Designing a minibinder against an Asterias contactin-associated protein

The starting design is a helical minibinder of 79 residues. It sits mainly with its third and fourth helices against loops and a short helical stretch of its target, contactin-associated protein like 5-1-like from Asterias.

Target sequence, possibly a single domain: MTNIPPTISGQVIAVDSDPYDVNINYSIPMEQITSLIDQSTKCYQILTAECKNAKIYDGENQLAWWVSRDGARMPNWGGATTIKGCFCYATDNCVSGNRCNCGANVRASDGGRMDDRTKLPVSALHFGSAAPPKEMSYRIENLMCYTQVP

Starting binder: SEAEERIAAFAEGLAKANPRIAKDPEFLERLVLSLQKSYEENGRLSPEKAEEIIRRLLKRSKKDDPKTLAEAFRILRSQ

The two are predicted to dock like this:
Amino acid sequence: MTNIPPTISGQVIAVDSDPYDVNINYSIPMEQITSLIDQSTKCYQILTAECKNAKIYDGENQLAWWVSRDGARMPNWGGATTIKGCFCYATDNCVSGNRCNCGANVRASDGGRMDDRTKLPVSALHFGSAAPPKEMSYRIENLMCYTQVP
Amino acid sequence: SEAEERIAAFAEGLAKANPRIAKDPEFLERLVLSLQKSYEENGRLSPEKAEEIIRRLLKRSKKDDPKTLAEAFRILRSQ
Repeated sequence: MTNIPPTISGQVIAVDSDPYDVNINYSIPMEQITSLIDQSTKCYQILTAECKNAKIYDGENQLAWWVSRDGARMPNWGGATTIKGCFCYATDNCVSGNRCNCGANVRASDGGRMDDRTKLPVSALHFGSAAPPKEMSYRIENLMCYTQVP
Repeated sequence: SEAEERIAAFAEGLAKANPRIAKDPEFLERLVLSLQKSYEENGRLSPEKAEEIIRRLLKRSKKDDPKTLAEAFRILRSQ
């Protein structure tokens, strides 16, 4: 098992502008990360958002997203890249019946494991409507890769 | 892990037994993710929680007819 931390790994960072864009930098070159992923049987990375009144999806309109290693805007926030929504939507478990928990006037959380080796690691984040007085913060964790499935 | 292998085997068994499920990859992804999440939260995959998850996902995809439910629960119990 190998982990590759982004430079901000584990930090809780507040979104303070609309729009907000941030590149996610890693301690080794992307070419080396890609090689590791290609040699691995599984990889995952965890991305978490904490929110109040700030939305990731507003209906079908995506307001926040992560960017794949090759620059694609990704439709999921946790879960599977084939499912347009947050992890709670992928597991049919959103508190509001929407695509995400985020967006209500109560504190909520969205995110979780993402495991599509063709899209990892996260290279950037975008938030389109999350600045104060709305509340949004995010935490991104290490890319985790392993070659052994027993 | 053993739990991940059992969850994958269940999803594969269900897809093999039910063509409507086999041709719905989004359903299968939701199923695997939901069962994995339940295992991670509880340290085990309880039959009661697994059945709740299966019923909810079948209902969401409009595959919750009695035959499909019975088939899914039978395959779950064989795991």

Along the binder's third helix, Glu26, Glu29, Arg30, Leu33, Ser34 and Lys37 meet the target surface between Gly79 and Thr91. From the fourth helix, Arg56 and Arg60 reach target Asp92. The structures are computed, and so is every verdict on whether a substitution strengthens, weakens or maintains binding; nothing was measured. Each variant is made from the best binder so far, the incumbent, and compared with it.

What happens on changing arginine 56 to glutamine? Predicted binding is reduced. Arg56 forms a salt bridge with target Asp92 and hydrogen bonds to the backbone of target Thr91 and Asp92. The variant cannot be placed reliably on the target, perhaps because neutral glutamine cannot replace the charge pairing.

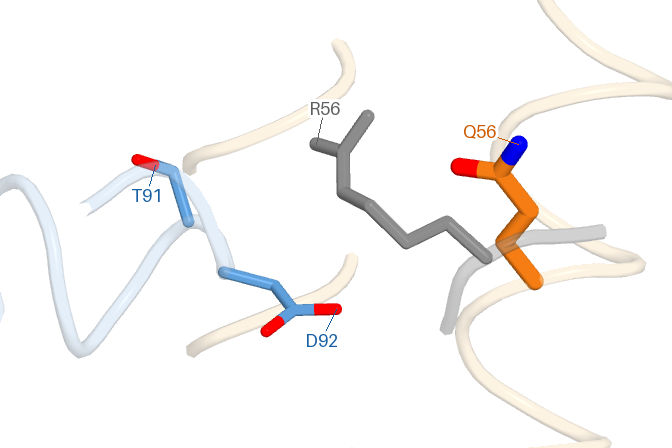
Arginine 56 to glutamine, with the old side chain in gray, the new one in orange, and target Thr91 and Asp92 in blue. The close-ups each come from a single predicted structure, whose polar contacts are dashed; the description keeps to bonds found in a majority of the models.

How does glutamate 26 to tryptophan fare? It reduces predicted binding. Glu26 rests against target Ile83, which might seem a good neighbor for an aromatic ring, yet no dependable binding arrangement emerges. Tryptophan may be too bulky, or the site may need the carboxylate.

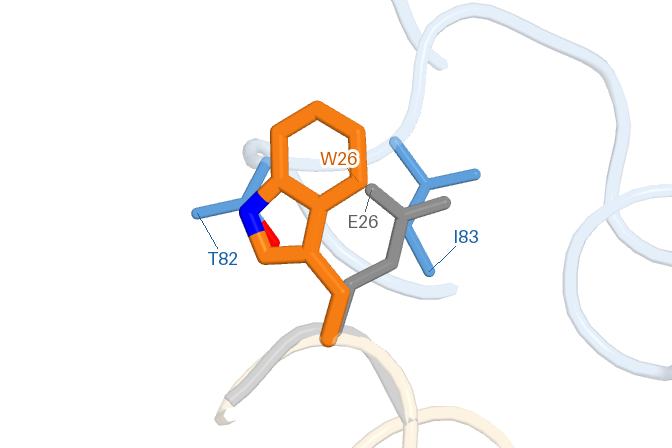
Glutamate 26 to tryptophan, overlaid on the incumbent's pose beside target Thr82 and Ile83.

What about glutamate 40 to aspartate? Predicted binding is reduced here too. Glu40, on the third helix, forms a salt bridge with target Arg113, and the variant's placement is uncertain. Aspartate keeps the charge with less reach, though that need not be the cause.

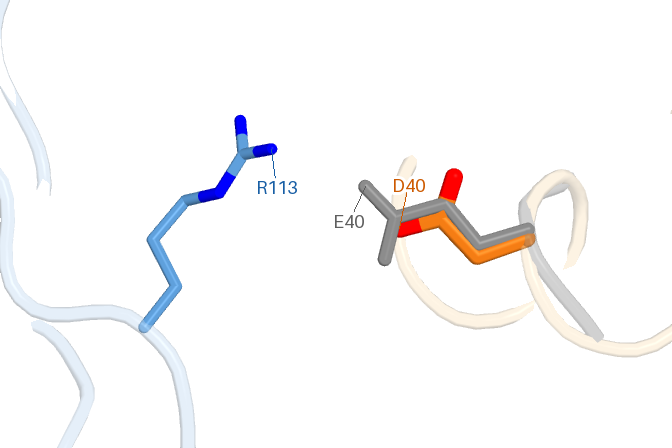
Glutamate 40 to aspartate near target Arg113, shown in the incumbent's pose.

What does leucine 57 to valine do? The result is reduced predicted binding. Leu57, on the fourth helix, only grazes target Asp92, so contacts do little to explain why the variant lacks a clear docking position. Valine's lower helix propensity is one possibility.

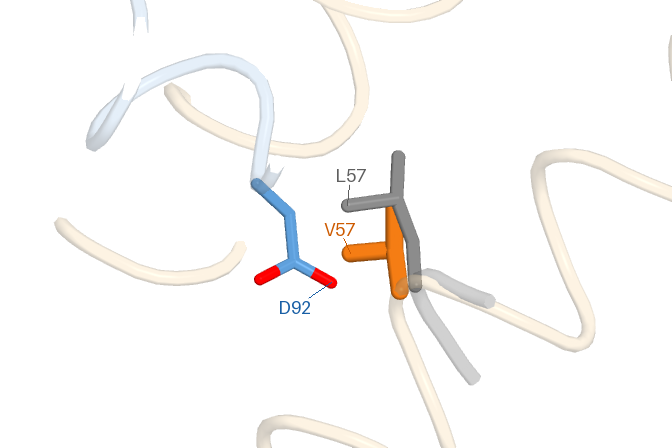
Leucine 57 to valine beside target Asp92.

How does the design respond to glutamate 5 to aspartate? Predicted binding is essentially unchanged, and the starting design remains the incumbent. Neither side chain holds a contact with the target from this first-helix position. Elsewhere, binder Arg60 gains packing against target Tyr89, while binder Arg30 loses its hydrogen bond to the backbone of target Ala90. The bridge from binder Glu40 to target Arg113 also goes, suggesting that it is dispensable.

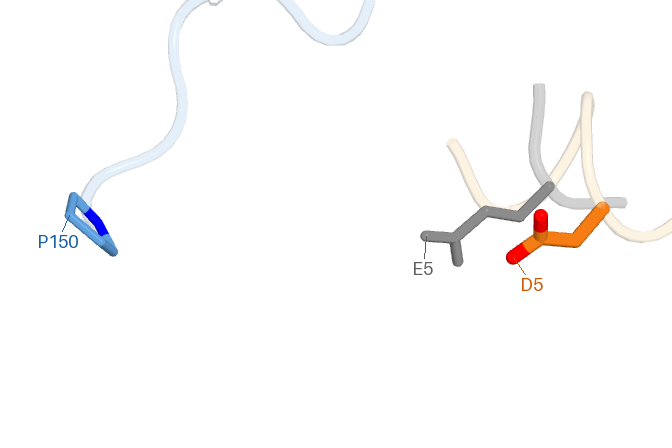
Glutamate 5 to aspartate, with target Pro150.

What comes of pairing glutamate 29 to serine with arginine 60 to lysine? Predicted binding is greatly improved, and this variant becomes the incumbent. Ser29 keeps the hydrogen bond to target Thr82, and Lys60 keeps the packing and salt bridge with target Asp92. New salt bridges join binder Arg30 to target Asp92 and binder Glu4 to target Arg113. Meanwhile, binder Glu40 loses its bridge, and target Thr91 loses packing from binder Ser34 and a backbone hydrogen bond from binder Arg56. The smaller side chains may let the helices settle so that Arg30 reaches the aspartate, but neither substitution can be credited alone.

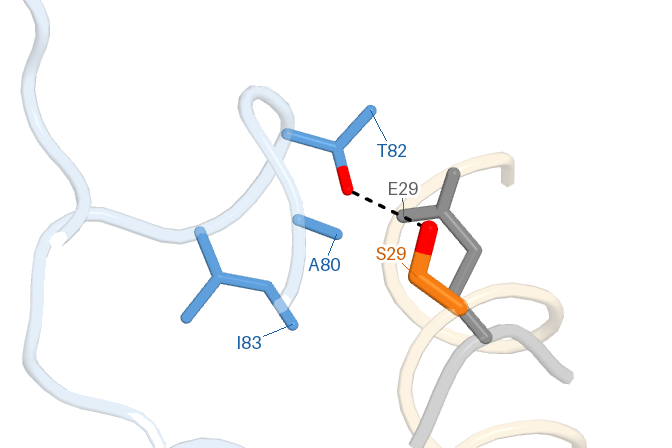
Glutamate 29 to serine among target Ala80, Thr82 and Ile83.

And glutamate 26 to glutamine together with lysine 60 to asparagine? This pair sharply reduces predicted binding. Glu26 lies against target Ile83 and Lys60 pairs with target Asp92; with neutral amides in their place, no convincing complex forms in the model. Losing either charge could be responsible.

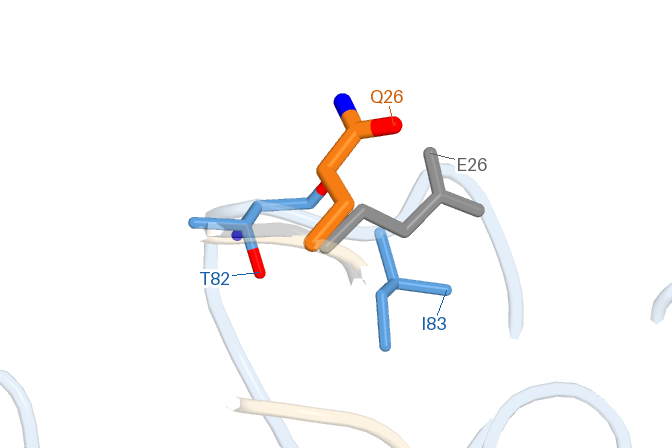
Glutamate 26 to glutamine, superimposed on the incumbent's pose by target Thr82 and Ile83.

What is the effect of lysine 60 to phenylalanine? Predicted binding is much reduced. Lysine offers target Asp92 both packing and an opposite charge. A phenyl ring could supply packing but no salt bridge, which plausibly explains why the variant finds no reliable position.

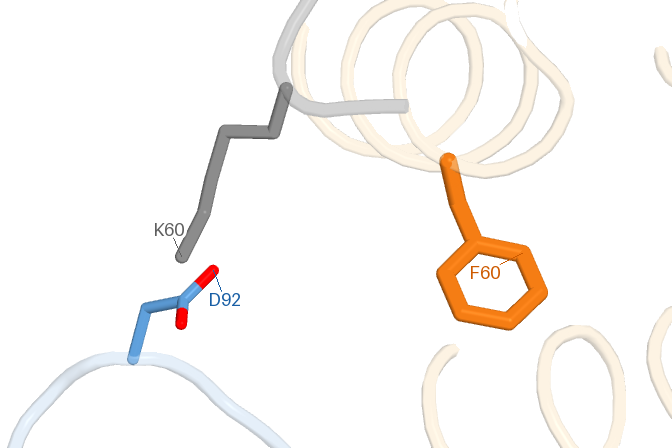
Lysine 60 to phenylalanine at target Asp92, overlaid on the incumbent's pose.

How do serine 38 to leucine and arginine 56 to isoleucine fare together? They bring a large reduction in predicted binding, with no trustworthy placement. Ser38, on the third helix, has no persistent target contact, whereas Arg56 bridges to target Asp92. The lost charge is the likelier cause, given the earlier glutamine result at 56, but Leu38 may contribute.

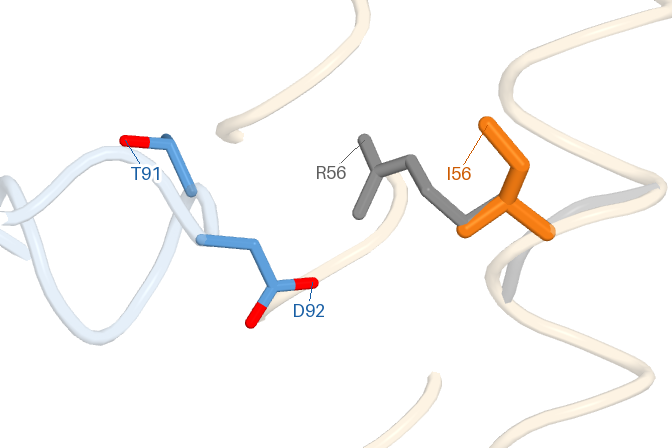
Arginine 56 to isoleucine in the incumbent's pose, with target Thr91 and Asp92.

What follows from lysine 37 to histidine? Predicted binding is improved, and the substitution is carried forward. Lys37 lies against target Phe87 and Thr91; histidine keeps the Thr91 contact and hydrogen bonds to target Asn93. Further along the helix, binder Pro25 now touches target Thr82, and binder Glu26 gains hydrogen bonds to target Tyr89 and the Lys84 backbone. Binder Glu4 loses its bridge to target Arg113, and binder Arg30 its bond to the backbone of target Ala90. The compact polar ring may seat the whole helix better.

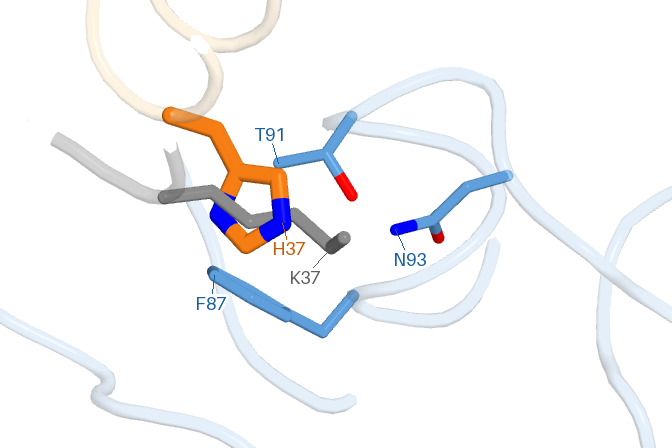
Lysine 37 to histidine among target Phe87, Thr91 and Asn93.

What about arginine 30 to asparagine? Predicted binding is severely reduced. Arg30 lies across target Ile83, Tyr89 and Ala90, hydrogen bonds to the Tyr89 backbone and pairs with Asp92. Short, neutral asparagine probably cannot cover this surface or satisfy the acid, and the variant's position is left unresolved.

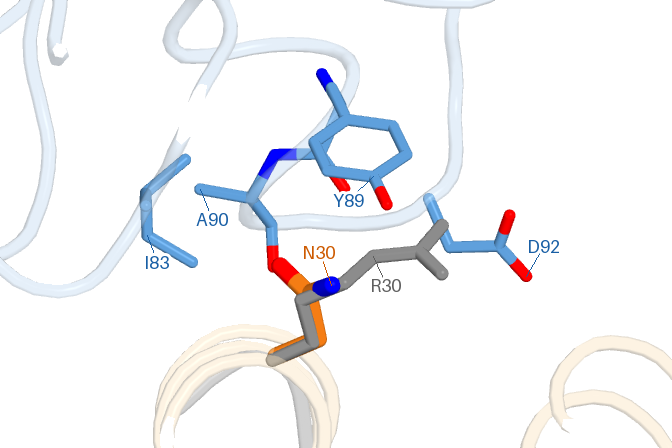
Arginine 30 to asparagine, overlaid on the incumbent's pose with target Ile83, Tyr89, Ala90 and Asp92.

What does serine 34 to threonine do? It improves predicted binding, giving a new incumbent. In the preceding design, Ser34 touches target Thr91 and hydrogen bonds to its backbone. Threonine keeps the packing but bonds to the backbone of target Ala90, against which binder Arg30 no longer packs. The added methyl group may fit the surface more closely while the hydroxyl remains available for bonding.

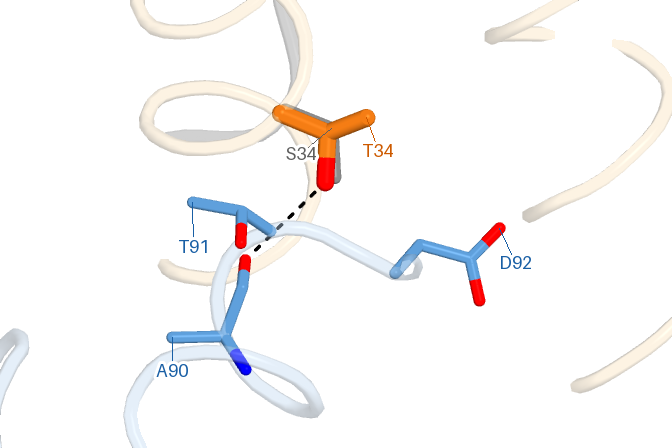
Serine 34 to threonine beside target Ala90, Thr91 and Asp92.

What if leucine 33 to isoleucine is combined with arginine 56 to valine? Predicted binding is greatly reduced. Leu33 covers target Gly79 and Ala90, and Arg56 pairs with target Asp92, but the variant has no well-defined fit. It removes a charge and puts beta-branched side chains into helices, and these effects cannot be separated.

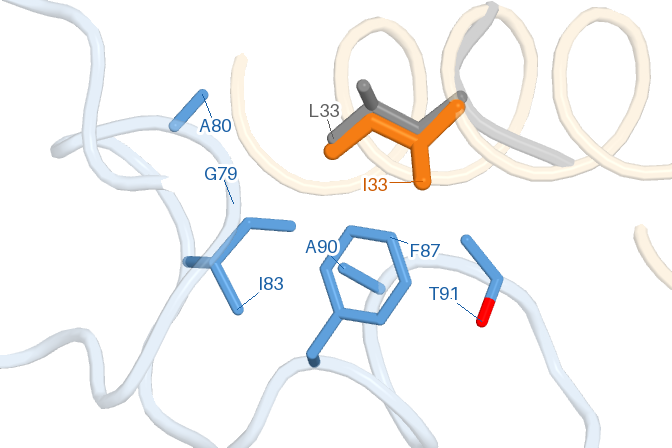
Leucine 33 to isoleucine in the incumbent's pose, with target Gly79, Ala80, Ile83, Phe87, Ala90 and Thr91.

How does histidine 37 to tryptophan turn out? A steep reduction in predicted binding follows. His37 sits against target Thr91 in the incumbent, whereas the variant cannot be docked with confidence. The larger, more hydrophobic ring system may not fit where lysine and histidine do.

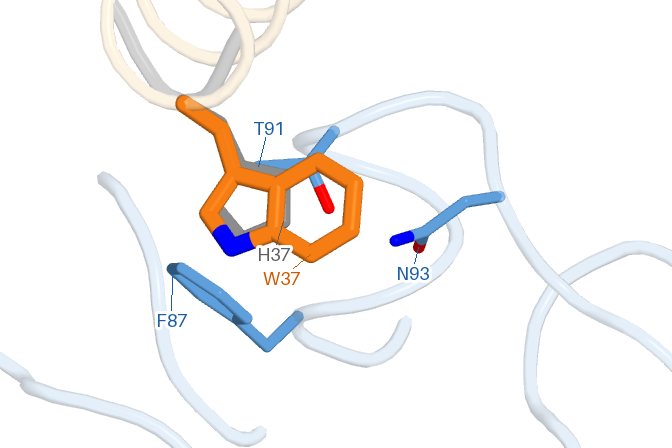
Histidine 37 to tryptophan, superimposed on the incumbent's pose near target Phe87, Thr91 and Asn93.

And lysine 60 to glutamine? Predicted binding is again much reduced, with no reliable bound arrangement. Glutamine is polar and fairly long, but cannot reproduce lysine's salt bridge to target Asp92. Together with the phenylalanine and asparagine variants, this points to a need for positive charge.

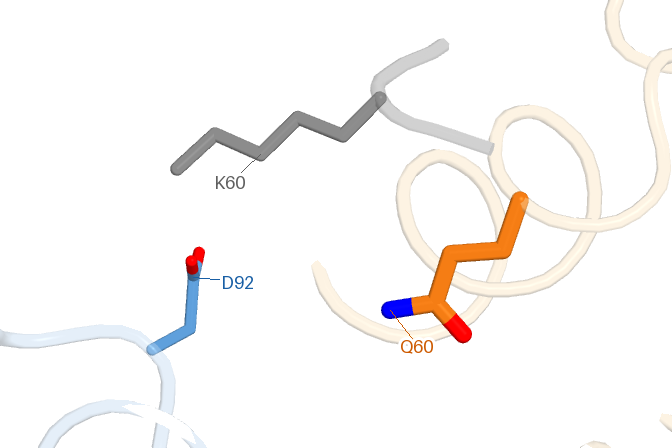
Lysine 60 to glutamine facing target Asp92, shown in the incumbent's pose.

What happens with leucine 57 to methionine? Predicted binding is reduced, so the incumbent stays. Both side chains lean on target Asp92. Binder Thr34 gains packing with target Asp92 and binder His37 with target Phe87, while binder Pro25 and Glu26 lose theirs with target Thr82. The third helix may tilt, gaining at one end less than it gives up at the other.

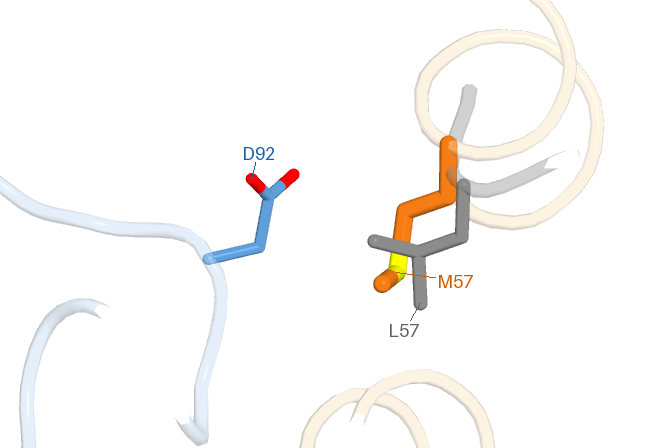
Leucine 57 to methionine next to target Asp92.

The best design overall carries glutamate 29 to serine, serine 34 to threonine, lysine 37 to histidine and arginine 60 to lysine. Its predicted binding is greatly improved over the start, and its interface is modelled with confidence.

Final binder: SEAEERIAAFAEGLAKANPRIAKDPEFLSRLVLTLQHSYEENGRLSPEKAEEIIRRLLKKSKKDDPKTLAEAFRILRSQ

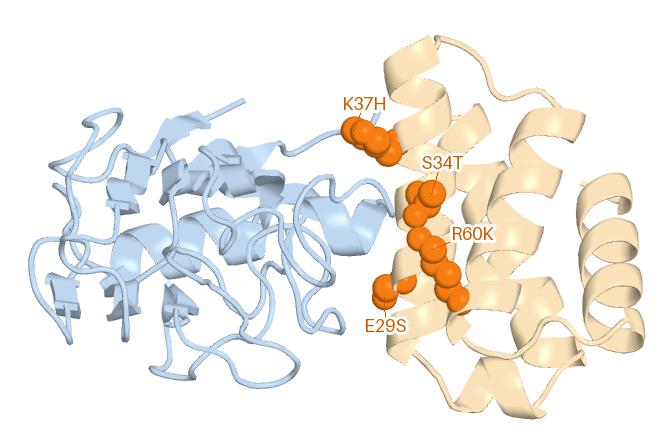
The final complex, with the target in pale blue, the binder in pale orange and the side chains that differ from the start as orange spheres.

What, then, does this target want from a binder? The predictions favor positive charge around target Asp92, supplied by binder Arg30, Arg56 and Lys60, with Leu57 packed alongside. Arg30 also offers the length to lie across target Ile83 and Tyr89. At the periphery, binder Glu4 pairs with target Lys42.

Along the third helix, they favor glutamate at 26, which in the final model bonds to target Tyr89, Arg99 and the Lys84 backbone, and leucine at 33 over the small target residues Gly79 and Ala90. Compact polar side chains suit the rest: Thr34 and His37 by target Thr91, and Ser29 by target Thr82, though that serine arrived only in company with Lys60. The predictions argue against neutral replacements at 30, 56 or 60, tryptophan at 26 or 37, aspartate at 40, and valine or methionine at 57.